Q: What chemical problem does this site on the toxin RelE from Desulfobacterales pose?

A: Its largely helical surface mixes hydrophobic side chains with acids, bases and amides. A binder has to cover the greasy parts without leaving polar groups stranded. All structures and binding outcomes here come from prediction, not measurement.

Q: The target sequence is: MKNRWHIVYCDEQMDPCPVTEFIDGCDQKHQVKIIRFLSLLEEMGPTLPRPYADLLRDGIHELRIKLSGDQVRMLYFFCFRKFIVFYVAFVKNTRKVPEKFIDRVKRYRSHFLYNVTPEALEDLVNGVL

The starting 80-residue minibinder is: EELPISFSAYRGARRAVRRRRSGDDEEARAALRAALSAFREIQRRIRSGEYDLSEEERAVVERFLAELEAWERRLRRRRR

This is the structural model for those sequences.
Amino acid sequence: MKNRWHIVYCDEQMDPCPVTEFIDGCDQKHQVKIIRFLSLLEEMGPTLPRPYADLLRDGIHELRIKLSGDQVRMLYFFCFRKFIVFYVAFVKNTRKVPEKFIDRVKRYRSHFLYNVTPEALEDLVNGVL
Amino acid sequence: EELPISFSAYRGARRAVRRRRSGDDEEARAALRAALSAFREIQRRIRSGEYDLSEEERAVVERFLAELEAWERRLRRRRR
Repeated sequence: MKNRWHIVYCDEQMDPCPVTEFIDGCDQKHQVKIIRFLSLLEEMGPTLPRPYADLLRDGIHELRIKLSGDQVRMLYFFCFRKFIVFYVAFVKNTRKVPEKFIDRVKRYRSHFLYNVTPEALEDLVNGVL
Repeated sequence: EELPISFSAYRGARRAVRRRRSGDDEEARAALRAALSAFREIQRRIRSGEYDLSEEERAVVERFLAELEAWERRLRRRRR
């Protein structure tokens, strides 16, 4: 059984891509920490527990990362049994993740699933595997 | 202190390796060189004490270096 998940970012479908723009704006040390958490998510997938990740609603998940006191959230969804798709990241400064971010990811998910096939995603990761 | 972004280089390398089936090995090799350079610089900064990274974070850097080197070896073995 394969247990490895593969992360895909929105920059395959759009420019600008909010999540990659957020990460690219971080300093190098913060980027290493973000990459560490992304790697953990790739290894564990849906089983990544609190406090690292949580389900928000409607299949939209959050990855939780603390960067120098900032509570960063990166929102993603699973698809095709082996892919994790990221759309947006932000600094959480309210008690709850704002509904607007969840709704944006849901709209992107609909667009993504309409335009992207499992075969296209497999080609995306063939060189990595 | 104002060094290249390692995430951008990492992402570029992944994209380029993905596109190897379209026959553009030169783009893949260039992206891998950039990613390797970025992560080797992070490794140098860890060794100098410039970065205060946990053992887990250091291990991620080493793992990514190993993955990038494996991708480079795979591209070297390919023939057009």

The first trial makes A38E in the binder's second helix. How does it fare?

A: It ranks lower than the start, which remains the reference, meaning the best design so far. Neither has a reliable docking position, so contacts cannot explain the drop.

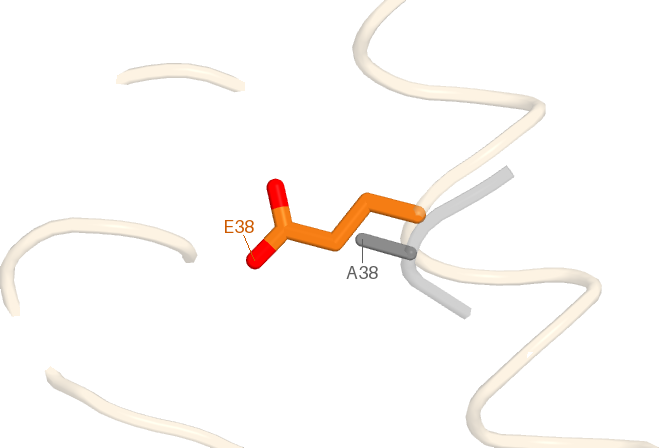
Close-up of A38E with no target residue near enough to draw; in all close-ups, old side chains are gray, new ones orange and target residues blue. The close-ups each come from a single predicted structure, whose polar contacts are dashed; only those that persist from model to model count as bonds in the text.

Q: What about R15H in the first helix with R63Y in the third?

A: The pair scores level with the reference and is not kept. Two positive charges give way to rings, but the binder's placement stays uncertain.

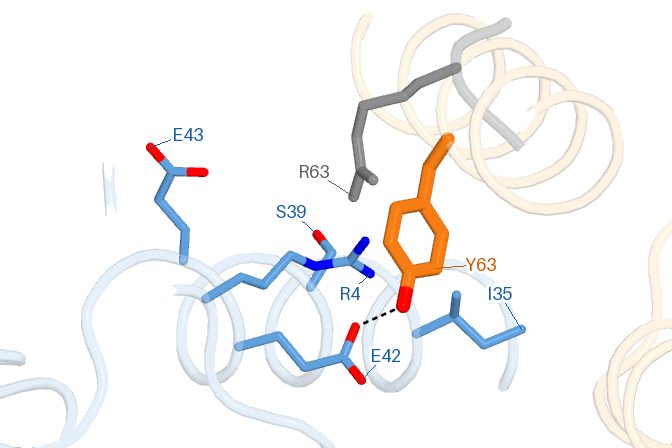
R63Y with target Arg4, Ile35, Ser39, Glu42 and Glu43.

Q: And F7K in the first helix with R74V in the third?

A: These mutations are predicted to impair binding and are dropped. One swaps an aromatic ring for a charge, the other a charge for a small hydrophobe. Without a trustworthy pose, the cause is unclear.

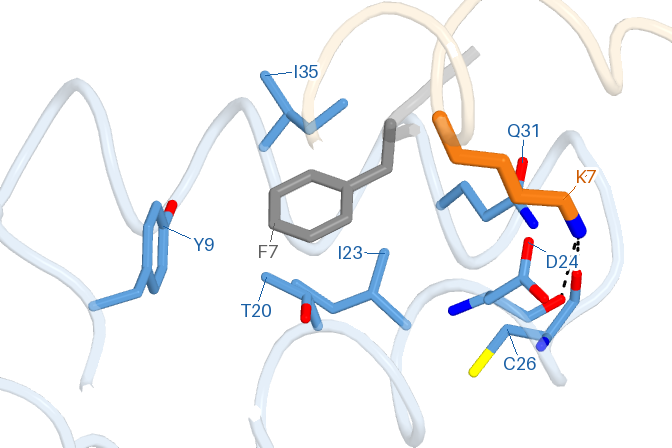
F7K with target Tyr9, Ile23, Asp24, Gln31 and Ile35.

Q: Next comes I5K, in the loop before the first helix, with E57D in the third helix.

A: This design ranks far higher and becomes the reference. A definite pose now emerges. Binder Lys5 hydrogen-bonds to the backbone of target Asp24, which isoleucine's side chain cannot do. Binder Asp57, a shorter acid than glutamate, rests against target Lys33 and forms a salt bridge with Arg36. Both look useful, but their contributions cannot be separated.

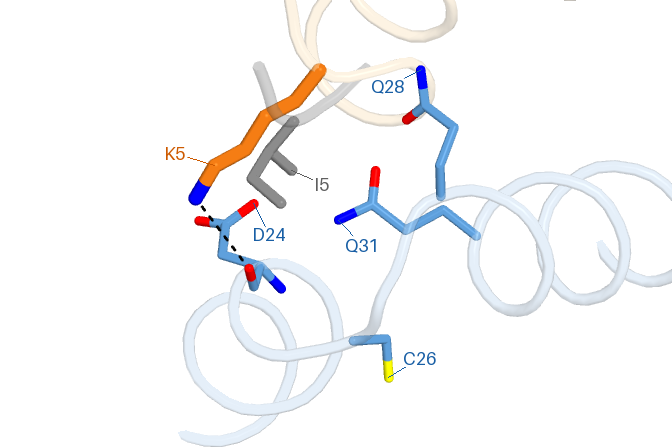
I5K with target Asp24, Cys26, Gln28 and Gln31.

Q: What does P4T do in that same loop?

A: It scores far below the reference, and the pose becomes unreliable. Binder Pro4 only grazes target Gln28, so contact hardly explains the loss. Proline's ring may instead hold the loop in a useful shape.

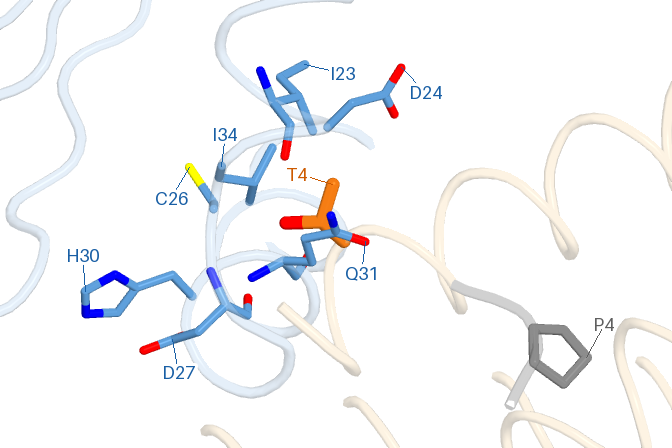
P4T, placed on the reference pose, with target Asp24, Asp27, His30 and Gln31.

Q: How about R11I, in the first helix?

A: It is predicted to diminish binding. Binder Arg11 lies against target Tyr9 and forms salt bridges with Asp11 and Glu12. Isoleucine keeps only the tyrosine contact, suggesting that this acidic patch wants a positive charge. Contacts also change elsewhere, including lost hydrogen bonds from binder Ser6 to target Gln28. Arginine stays.

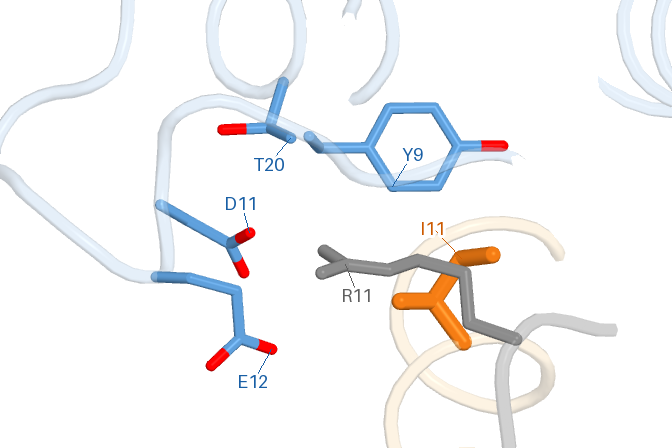
R11I with target Tyr9, Asp11, Glu12 and Thr20.

Q: Suppose R19T, in the first helix, is combined with D57Y?

A: The combination ranks much lower, with no dependable pose. In the reference, binder Arg19 touches target Asn126, and binder Asp57 pairs with target Arg36. Putting a bulky neutral ring beside that positive charge is a plausible cost, though the shortening at binder position 19 may matter too.

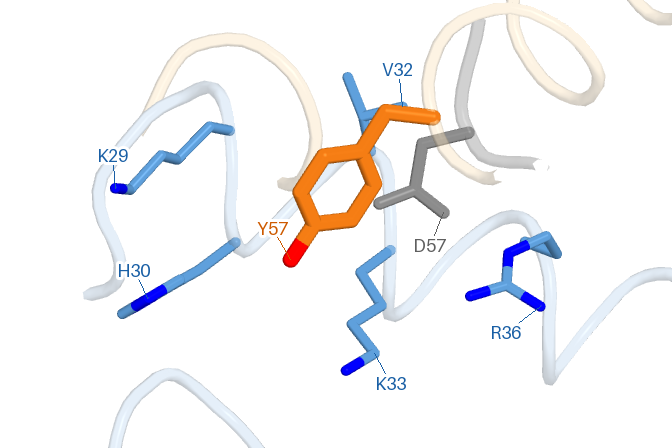
D57Y, placed on the reference pose, with target Lys29, Val32, Lys33 and Arg36.

Q: What happens with Y10R, in the first helix?

A: It is predicted to impair binding severely, and the docking turns uncertain. Binder Tyr10 covers target Ile35 and Leu38 while hydrogen-bonding to Glu42. Arginine could in principle pair with that acid, but it probably suits the hydrophobic pair poorly.

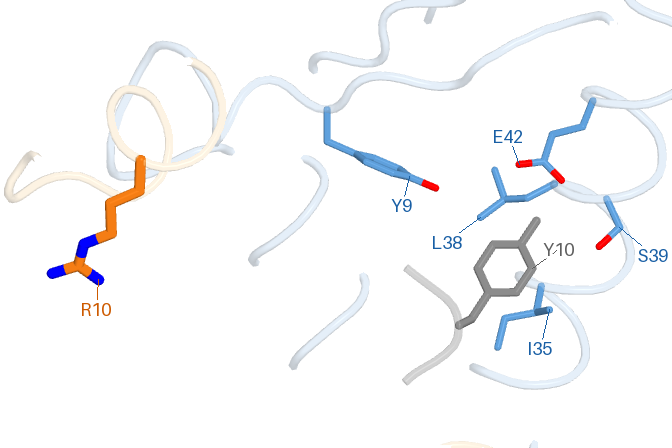
Y10R, placed on the reference pose, with target Ile35, Leu38, Ser39 and Glu42.

Q: And Y10F together with R11Q?

A: That design scores below the reference, and its pose shifts. Binder Phe10 lacks tyrosine's hydroxyl and makes no lasting target contact. Binder Gln11 still meets target Tyr9 but loses both salt bridges, as isoleucine does. Meanwhile, binder Arg14 switches from target Glu42 to Glu12. Either mutation could be responsible, and neither is kept.

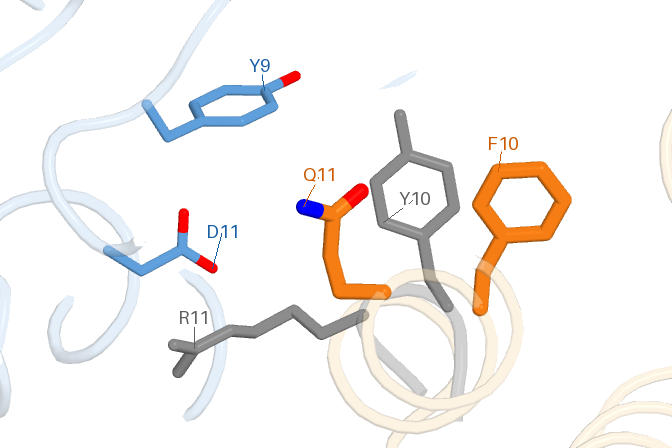
Y10F and R11Q with target Tyr9 and Asp11.

Q: What does I42A do in the second helix?

A: It ranks far lower and leaves no well-defined pose. Binder Ile42 only brushes target Gln28 and Val32, which seems too little to explain this. Its bulk may also support the packing of the binder's own helices.

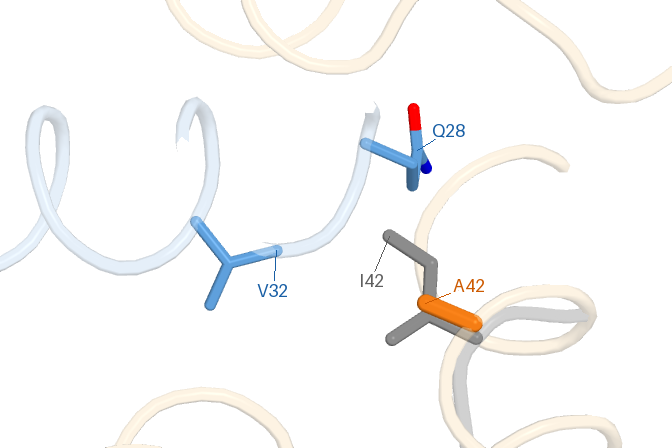
I42A with target Gln28 and Val32.

Q: Then F7Y, with V61I in the third helix?

A: Predicted binding diminishes sharply, and the placement becomes doubtful. Binder Phe7 nestles among target Tyr9, Ile23, Gln31 and Leu38, with its backbone hydrogen-bonded to Gln31. Binder Val61 lightly touches target Val32. An added hydroxyl may fit badly in the first spot, or an added carbon in the second; this trial cannot say which.

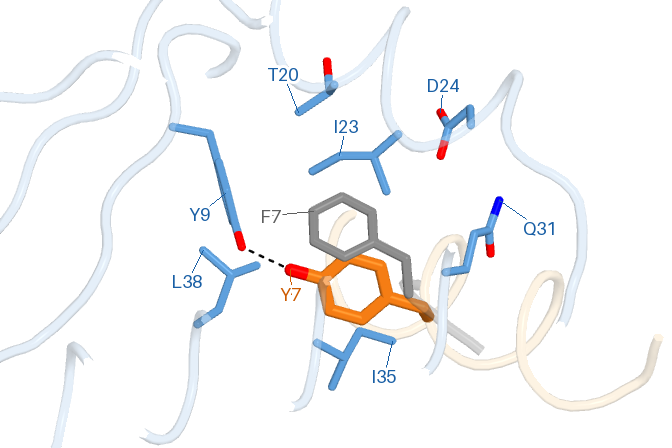
F7Y with target Tyr9, Ile23, Gln31, Ile35 and Leu38.

Q: What about V60A, also in the third helix?

A: It is predicted to improve binding and becomes the reference. Binder Ala60 rests on target Arg36, as valine does. The smaller side chain may let the helix settle closer, since binder Phe64 now reaches target Ile35 and Arg36. Binder Phe7 trades target Leu38 for Ile35. Binder Tyr10 loses its hydrogen bond to target Glu42, so that bond appears dispensable.

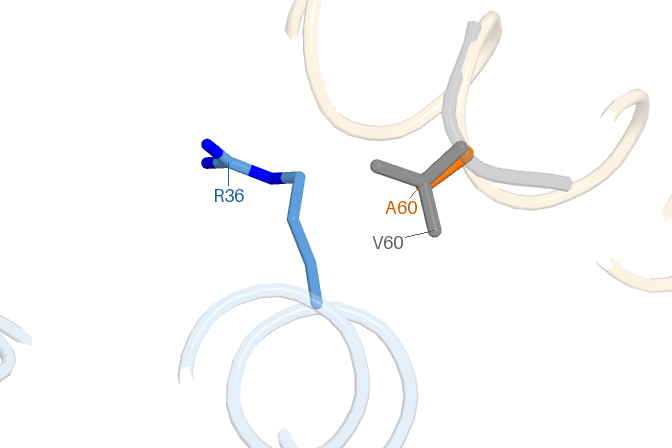
V60A with target Arg36.

Q: How does S6V fare, at the start of the first helix?

A: It scores far below the reference. Binder Ser6 hydrogen-bonds to target Gln28 and Gln31 through both side chain and backbone. Valine touches both but keeps only the backbone bond to Gln31. Those losses may be the cost in this setting, despite a new salt bridge between binder Glu56 and target Arg36.

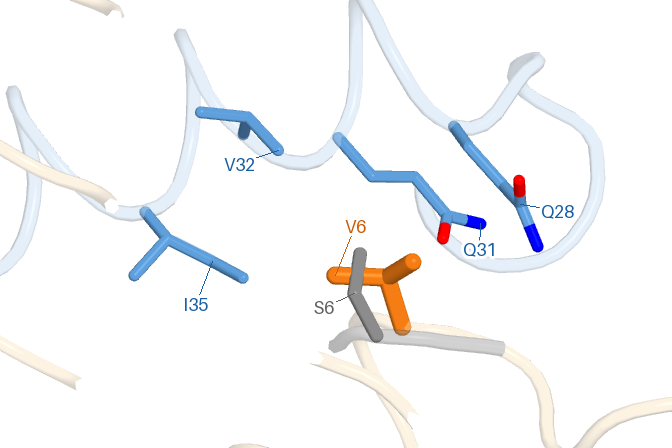
S6V with target Gln28, Gln31, Val32 and Ile35.

Q: And S6V combined with R18A, farther along that helix?

A: Together they rank higher, giving a new reference. Binder Val6 now keeps backbone hydrogen bonds to both target glutamines and also reaches Ile35. Binder Ala18 gives up arginine's salt bridge to target Glu42 but still touches Val125. Removing the long side chain may let the helix sit in a way that suits valine. R18A reverses the result of S6V alone, although its effect alongside serine is unknown.

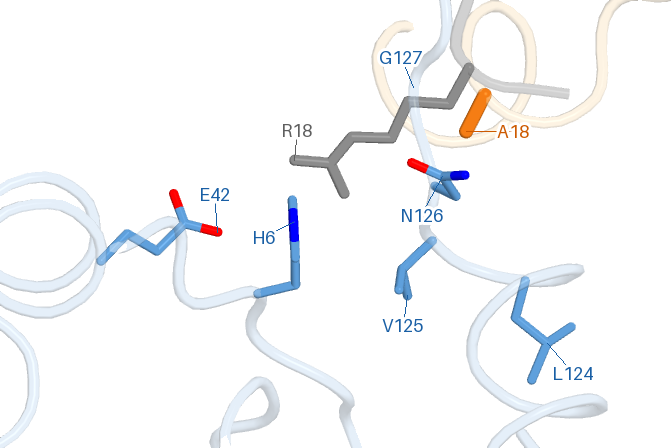
R18A with target Glu42, Leu124, Val125, Asn126 and Gly127.

Q: What about K5N, with A34K in the second helix?

A: The pair is predicted to boost binding and is carried forward. In the preceding reference, binder Lys5 only skims target Asp24, Gln28 and Gln31. Asparagine's short amide hydrogen-bonds to the backbone and side chain of Asp24, and to Gln31. Binder position 34 has no persistent target contact before or after, so Asn5 is the likelier contributor, though it is not tested alone. Elsewhere, binder Ala18, Arg19 and Glu67 gain contacts with target Gly127, Asp123 and Leu129, respectively, while binder Val6 leaves target Ile35.

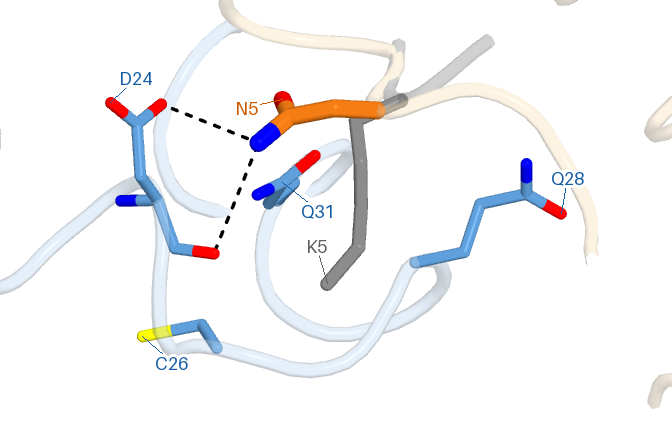
K5N with target Asp24, Cys26, Gln28 and Gln31.

Q: And S22Y, in the loop after the first helix?

A: Predicted binding is essentially unchanged, so the reference stands. Neither serine nor tyrosine holds a contact with the target here.

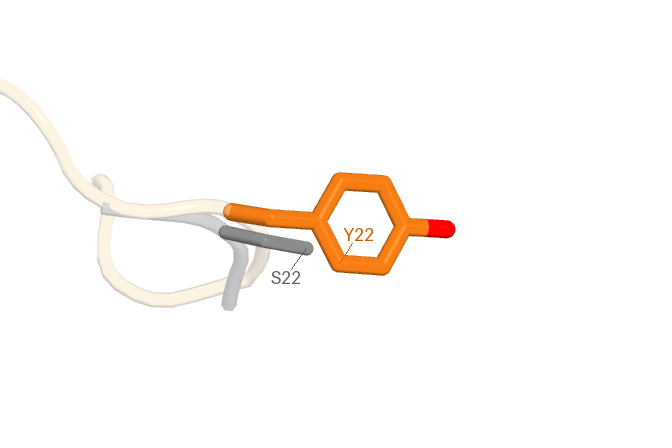
S22Y with no target residue near enough to draw.

Q: Which design is best overall?

A: The one carrying I5N, S6V, R18A, A34K, E57D and V60A. It ranks far higher than the start, and its interface is predicted with confidence.

Its sequence is: EELPNVFSAYRGARRAVARRRSGDDEEARAALRKALSAFREIQRRIRSGEYDLSEEDRAAVERFLAELEAWERRLRRRRR

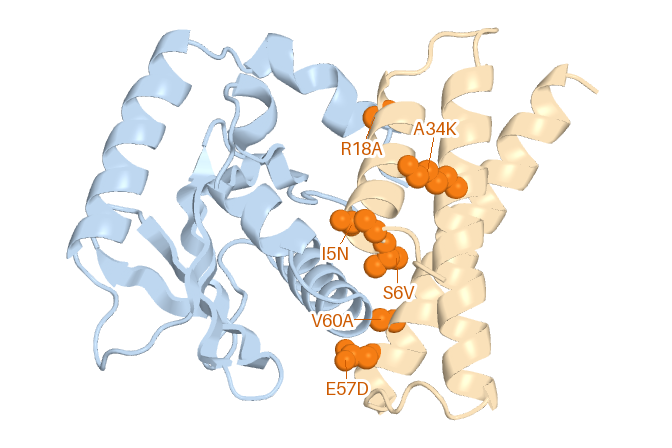
The final complex, with the target pale blue, the binder pale orange and side chains that differ from the start as orange spheres.

Q: So what does this target want from a binder?

A: The predictions favor hydrophobic cover around target Ile35, supplied by binder Phe7, Tyr10 and Phe64, with matched polar groups around it. Binder Asn5 and the neighboring backbone offer hydrogen bonds to target Asp24, Gln28 and Gln31. Positive charge suits binder position 11, facing target Asp11 and Glu12, and binder Arg14, Arg15 and Arg19 also pair with target acids. Near target Arg36, the favored design has a short acid at binder position 57 and a small side chain at 60.

The predictions also favor keeping binder Pro4 and Ile42, however modest their contacts. They argue against arginine at binder position 10, a neutral residue at 11, and valine at 6 while arginine remains at 18.